A minibinder against a DUF2268 domain-containing protein

The target was a DUF2268 domain-containing protein from Deinococcus, possibly a single domain of it.

Target sequence: MVEKALARFATELDLDGVDVVLMSSTFTLPETGVHGYAPNAHQVDLSVTPGSPAFQRLWLTEVPATLAHELHHVRRWRGPGYGKTLLEALVSEGLAQHFEAGYRGESPIYAQPTMDLAALWERAQPQLSAPHDHAAWFFGSPAQDFPRWGGYALGYELVRRFFAAQGGDAVSHANTPASAFEGAWWVSCLT

Starting binder sequence: MTELELAFEIALLLRSGDLTKVPEGHTRTAEIQRSPDIVAVVTVRREDGELDPEIRIKYRRRR

Computed backbone of the complex, before any changes:
Amino acid sequence: MVEKALARFATELDLDGVDVVLMSSTFTLPETGVHGYAPNAHQVDLSVTPGSPAFQRLWLTEVPATLAHELHHVRRWRGPGYGKTLLEALVSEGLAQHFEAGYRGESPIYAQPTMDLAALWERAQPQLSAPHDHAAWFFGSPAQDFPRWGGYALGYELVRRFFAAQGGDAVSHANTPASAFEGAWWVSCLT
Amino acid sequence: MTELELAFEIALLLRSGDLTKVPEGHTRTAEIQRSPDIVAVVTVRREDGELDPEIRIKYRRRR
């Protein structure tokens, strides 16, 4: 399964010379028992919790879908990089989630908004070009009034609007600079 | 059966016996050609009395 998914996604993303490290860990999403991380342009770390009931139920989908997400990050590392600004992180995660959604046939759970995205965008807009508290924006912080996965949902919608306006997909835009996405938020008024 | 469990069973079947006799705090590694483009490197470590497998799947496109 992982070998076939790797070969497929590496072909789609035009990747060569990439490693997937599959390991057991307790540090995975409780909802899936899977966690992915792309530390650089050459590696995905894929962590699983084999004892998790969620993992035992969902692994046939969640493992390859997480791999798709992280391999898109590997592709971006070879171009503009993951990035350091809020806008760069939103675009990198938005593109990865759209590539993942193409595999799943539906948006991933963290891409589905549980919050007021327009309000969250208003909060993001003045700091798009700045370094940011990545953990708060993407994993949440009750103390700072950041919802869980807000940055994932925001990035997914920003990139969706960009595709609506400009065409293409996560593969064709894998190397598109984050700055190209900055104006896309206002496209939603066109339906 | 997870990919980790399957790779562990394959390593046992390839048999050096070394992968099943890893001392506490020690590590054993086996390299398996899976396809022309894919090599799996299976590492097994014993920690706290348990075998802890890790699999590195290396994708390299044939020329």

All structures and binding effects described here were predicted by computation, and none was measured.

1. The first design changed the binder by Glu3→Met and Leu13→Pro, and predicted binding was stronger. In the first helix, Glu3 had touched only target Leu22, whereas methionine also reached Met23, Ser24 and Val48. A flexible nonpolar side chain probably suited this largely hydrophobic patch better than a carboxylate. Pro13, in the second helix, made no lasting target contact, though its contribution was not separated. This design became the parent sequence.

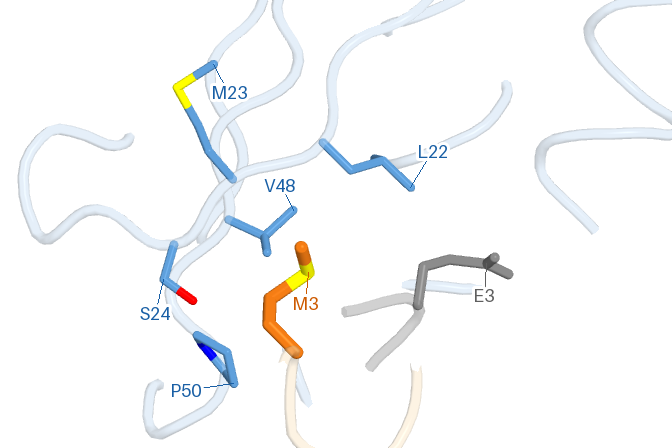
Glu3→Met beside target Leu22, Met23, Ser24 and Val48, with the old binder laid onto the new pose (old side chain gray, new orange, target blue). These views use one predicted model apiece and draw its polar contacts as dashes; a bond that most other predictions lack is treated as absent in the text.

2. Ile38→His with Tyr59→Phe was strongly disfavored by the calculation. In the parent sequence, Ile38 on the second strand lay against target Glu3. Tyr59, on the third, rested against target Leu6, Ala7, Ala10, Asp16 and Val18 while its backbone paired with Gly17 and Val18. The new design could not be placed reliably, so whether the polar histidine or the missing hydroxyl mattered more stayed unknown.

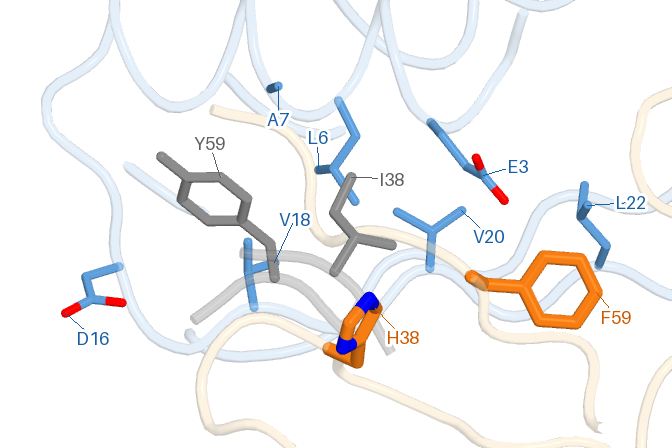
Tyr59→Phe and Ile38→His laid onto the earlier pose, near target Glu3, Leu6, Ala7 and Asp16.

3. Ile57→Met, Tyr59→Trp and Arg60→Gln together left predicted binding about the same. Met57 kept the third strand's backbone bond to target Val20 but lost contact with Leu6. Tryptophan preserved the tyrosine's contacts and added a hydrogen bond to the backbone of target Leu15. In the following loop, Gln60 gave up a salt bridge to target Asp19 and a hydrogen bond to Val18, while binder Lys58 gained a bridge to Asp19. Gains and losses may have cancelled, and the changes were not kept.

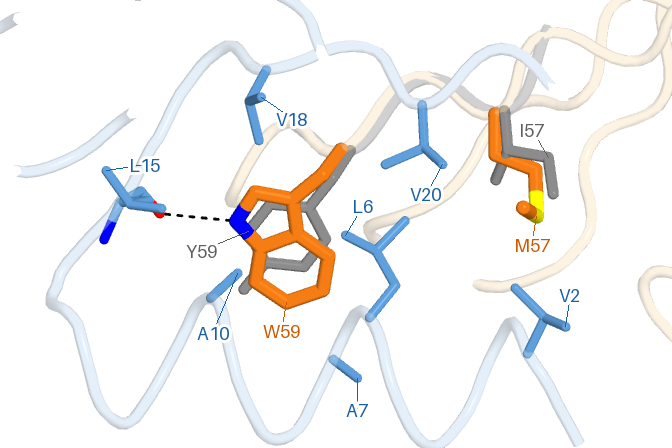
Tyr59→Trp and Ile57→Met among target Val2, Leu6, Leu15 and Val20.

4. The predicted effect of Ile55→Glu and Lys58→Asn, both on the third strand, was strongly negative. Ile55 had met target Leu22 through both backbone and side chain, and Lys58 had lain against target Asp19. No dependable complex emerged. Placing a charge beside leucine, or removing a positive one beside aspartate, could have disturbed the strand pairing.

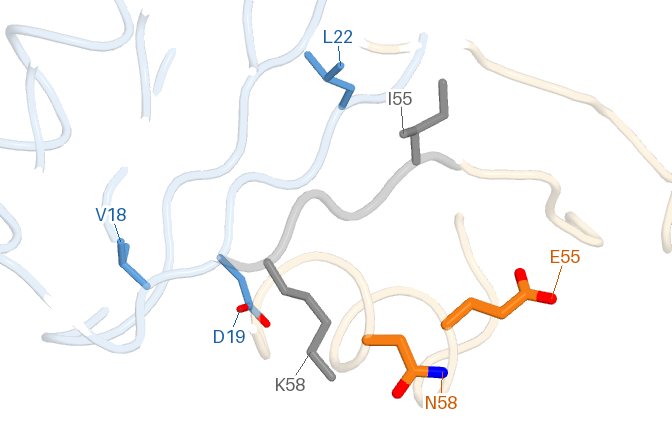
Ile55→Glu and Lys58→Asn laid onto the earlier pose, with target Val18, Asp19 and Leu22.

5. Arg34→Leu, Ile55→Val and Arg61→Lys were favored by the calculation and entered the parent sequence. Leu34, on the first strand, still touched target Glu3 but without the salt bridge. Val55 kept only the backbone bond to target Leu22. In the terminal loop, Lys61 held on to target Asp16 but lost the arginine's bonds to Asp14 and Leu15. The gains came elsewhere: binder Met1 and Leu6 met target Trp59, and binder Met3 reached Pro50. The smaller side chains may together have let the first helix settle against the target.

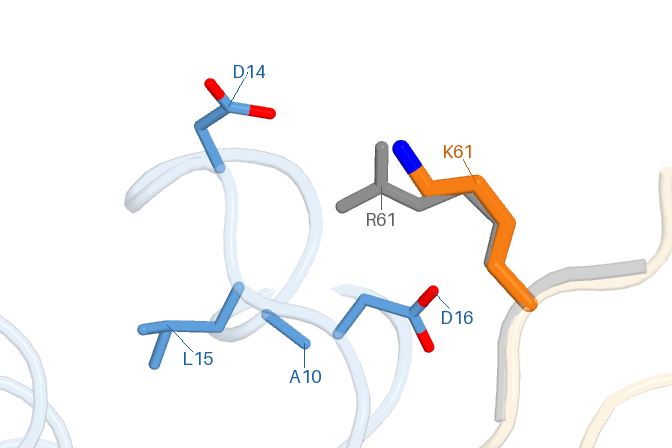
Arg61→Lys beside target Ala10, Asp14, Leu15 and Asp16.

6. With Lys21→Arg in a loop and Thr29→Ser on the first strand, predicted binding was stronger, and both changes were carried forward. Neither position touched the target consistently before or after. However, binder Met1 gained a backbone hydrogen bond to target Gly51, and binder Ile57 reached target Leu22, suggesting an indirect effect on how the binder sat.

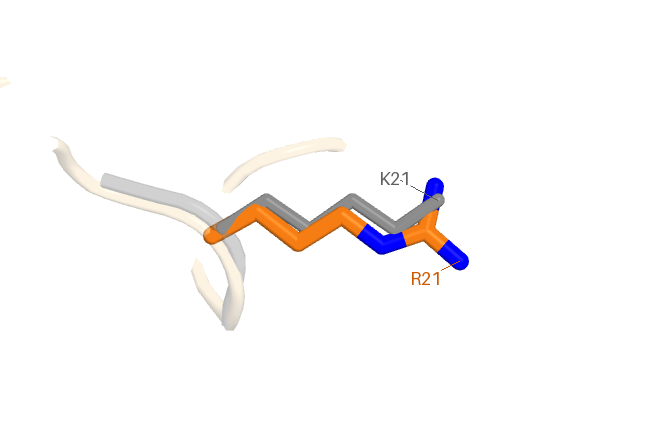
Lys21→Arg, with no target residue close enough to draw.

7. His26→Ser and Glu54→Ile made predicted binding weaker. Position 26, on the first strand, stayed out of the interface. On the third strand, Glu54 had rested against target Val21, whereas isoleucine only grazed Val21, Leu22 and Met23, so added hydrophobicity brought no closer fit. Binder Met1 also lost its hold on target Pro50 and Gly51.

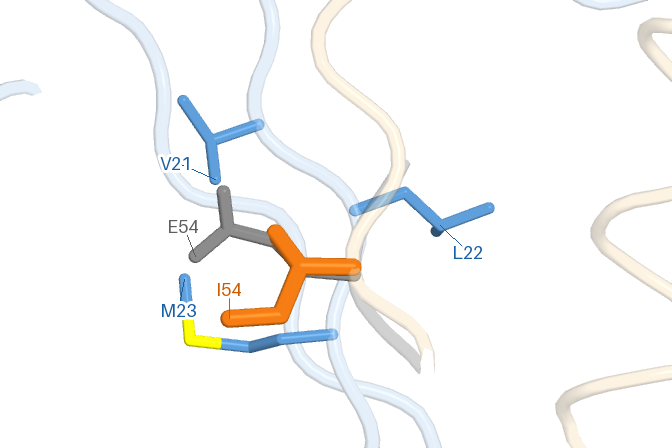
Glu54→Ile opposite target Val21, Leu22 and Met23.

8. Phe8→Arg in the first helix and Ile32→Phe on the first strand had a large negative predicted effect. Neither position engaged the target in either form, yet binder Met1 lost its backbone bonds to target Pro50 and Gly51, and binder Ile38 left target Leu6. Altered packing within the binder was a possible cause.

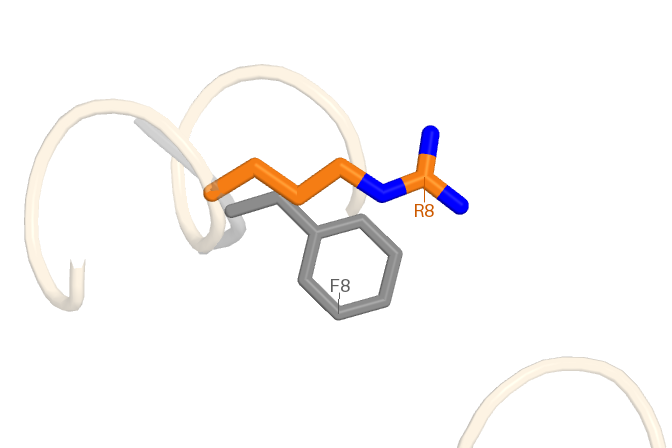
Phe8→Arg, with no target residue in drawing range.

9. This design combined Ile10→Val, Arg15→Asn and Glu54→Ile, and its predicted binding was much weaker. The binder shifted, with position 10 in the first helix trading target Val2 for Trp59. Position 15, in the second helix, remained without a steady partner, and Ile54 only brushed the target strand. Binder Met1 again lost target Pro50 and Gly51, which new contacts to Ser24 and Asp19 apparently did not offset.

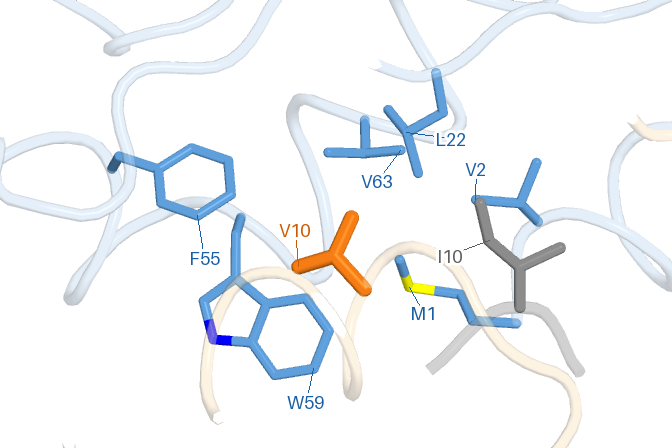
Ile10→Val near target Val2, Phe55 and Trp59, with the old binder laid onto the new pose.

10. Pro23→Leu, Asp52→Val and Glu54→Ile were heavily disfavored by the calculation. Loop position 23 stayed clear of the target. On the third strand, Val52 skimmed target Ser24, where aspartate had made no stable contact, and Ile54 sat loosely by Val21. Although the first helix found new contacts, binder Met1 came away from target Pro50 and Gly51.

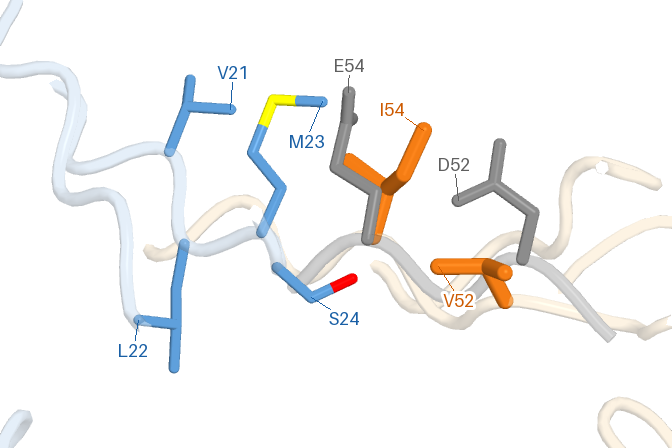
Glu54→Ile and Asp52→Val along target Val21, Leu22, Met23 and Ser24.

11. For Pro23→Leu, Asp48→Asn and Asp52→Val, the predicted effect was strongly negative. The two loop positions had no regular target partner, and Val52 again hardly reached target Ser24. Binder Met1 lost contacts with target Pro50 and Gly51, as did binder Ile38 with target Leu6. Proline and aspartate often shape turns, so the cost may have arisen in the binder's fold.

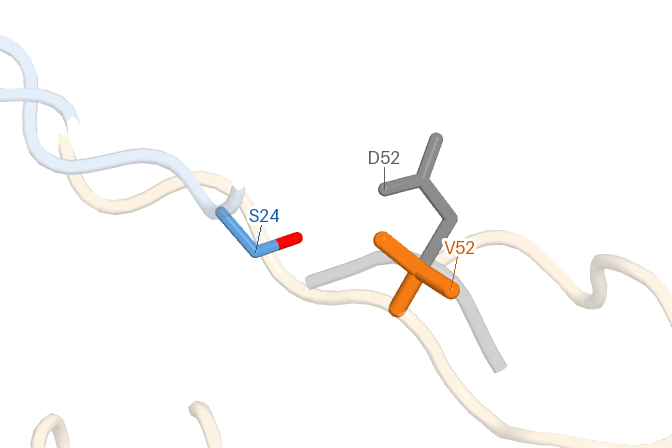
Asp52→Val beside target Ser24.

12. Pairing Ile32→Phe with Glu54→Ile gave much weaker predicted binding. Phe32 stayed outside the interface, Ile54 made only glancing contact around target Val21, and binder Met1 released target Pro50 and Gly51. Both changes had appeared in earlier disfavored designs, but neither had been tested alone.

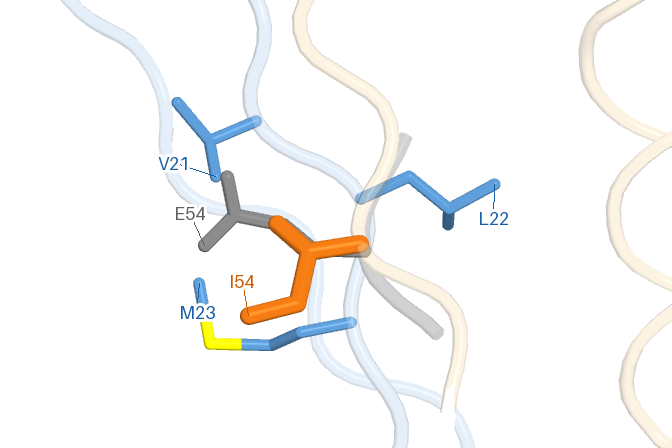
Glu54→Ile next to target Val21, Leu22 and Met23.

13. A design with Arg15→Asn, Ala30→Ile and Asp52→Val was strongly disfavored by the calculation. None of these positions, including 30 on the first strand, held a steady target contact before or after. Binder Met1 lost target Pro50 and Gly51, but the local contacts did not explain why.

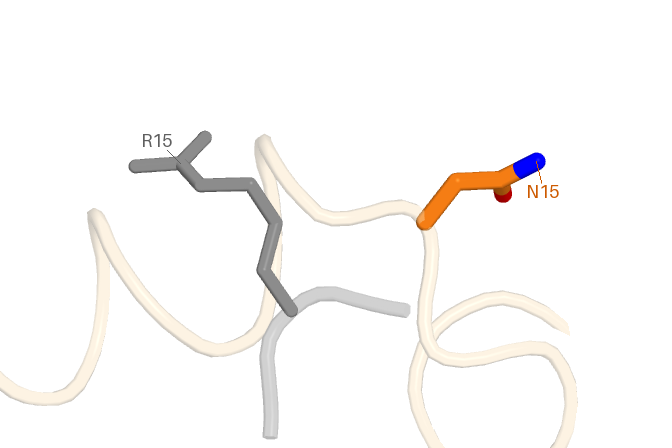
Arg15→Asn, with the old binder laid onto the new pose and no target residue near enough to draw.

14. After Ile32→Phe and Val44→Pro, predicted binding was far weaker. Neither site met the target directly, but proline lacks a backbone hydrogen-bond donor and may have distorted the second strand. Despite a few gains elsewhere, binder Met1, Met3 and Ile38 lost packing against target Pro50, Val48 and Ala7, respectively.

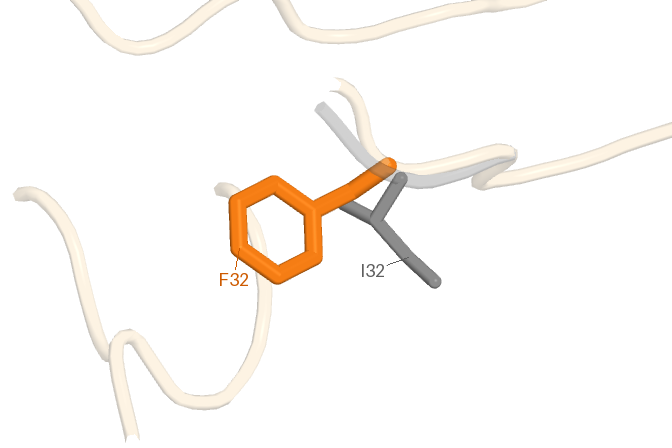
Ile32→Phe, with no target residue close enough to show.

15. Ile38→Arg, Val55→Met and Lys61→Tyr had a strongly negative predicted effect. In the parent sequence, Ile38 lay against target Glu3, Leu6 and Ala7, Val55 paired with target Leu22, and Lys61 touched target Asp16 and by now formed a salt bridge with Asp14. The design had no reliable placement. A bulky charge against the target helix and a lost charge beside its acidic loop were plausible causes, though Met55 could also have contributed.

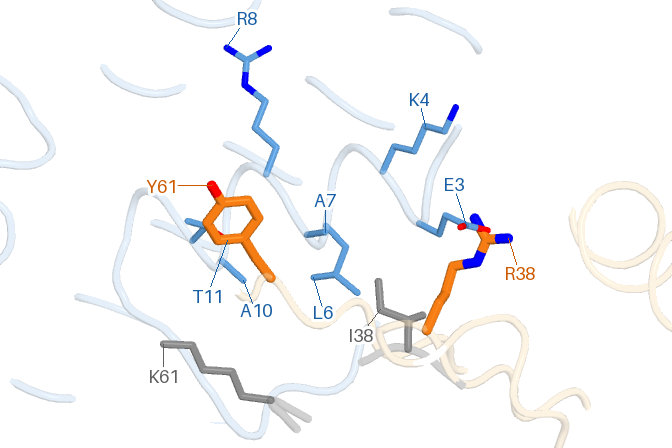
Lys61→Tyr and Ile38→Arg laid onto the earlier pose, near target Glu3, Leu6, Ala7 and Ala10.

16. Leu34→Arg, Val55→Ile and Lys61→Arg reversed the changes of design 5, and predicted binding was much weaker. The restored residues regained the salt bridge to target Glu3, the packing against Leu22 and the hydrogen bond to Leu15. Binder Met1, however, lost target Pro50 and Gly51, suggesting that the seating of the binder's N-terminus outweighed these local gains.

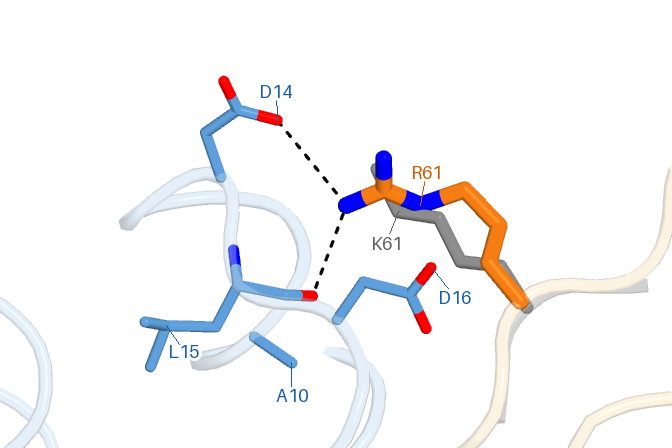
Lys61→Arg beside target Ala10, Asp14, Leu15 and Asp16.

Design 6 was the best overall, with far stronger predicted binding than the start. It carried Glu3→Met, Leu13→Pro, Lys21→Arg, Thr29→Ser, Arg34→Leu, Ile55→Val and Arg61→Lys, and its interface was modelled with confidence.

Final binder sequence: MTMLELAFEIALPLRSGDLTRVPEGHTRSAEIQLSPDIVAVVTVRREDGELDPEVRIKYRKRR

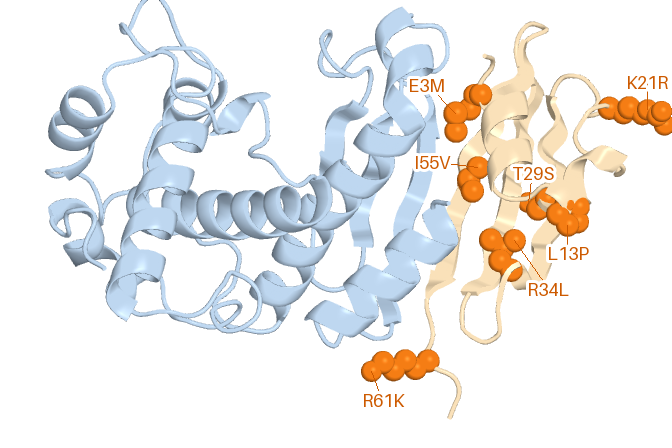
The whole final complex, with the target pale blue, the binder pale orange and side chains that differ from the start as orange spheres.

The predictions favored a binder whose third strand paired, through the backbones of residues 55, 57 and 59, with the target strand from Gly17 to Leu22. The preferred design had compact nonpolar side chains at 55 and 57 and an aromatic one at 59, where tryptophan also appeared tolerated. Binder Leu34 and Ile38 supplied nonpolar cover for the target helix, while Arg56, Arg60 and Lys61 offered positive charge to target Asp19 and Asp14. At the other end, the calculation favored hydrophobic binder residues Met1, Met3 and Leu6 against the target patch around Leu22, Val48, Pro50 and Trp59, with the Met1 backbone bonded to Pro50 and Gly51.

Loss of those Met1 contacts was the most consistent feature of disfavored designs. The predictions also argued against combinations that put polar or charged residues at binder positions 38 or 55, proline within a strand, or phenylalanine, valine and isoleucine at 32, 52 and 54, respectively. Because every design carried several changes, these preferences remained inferences about individual positions.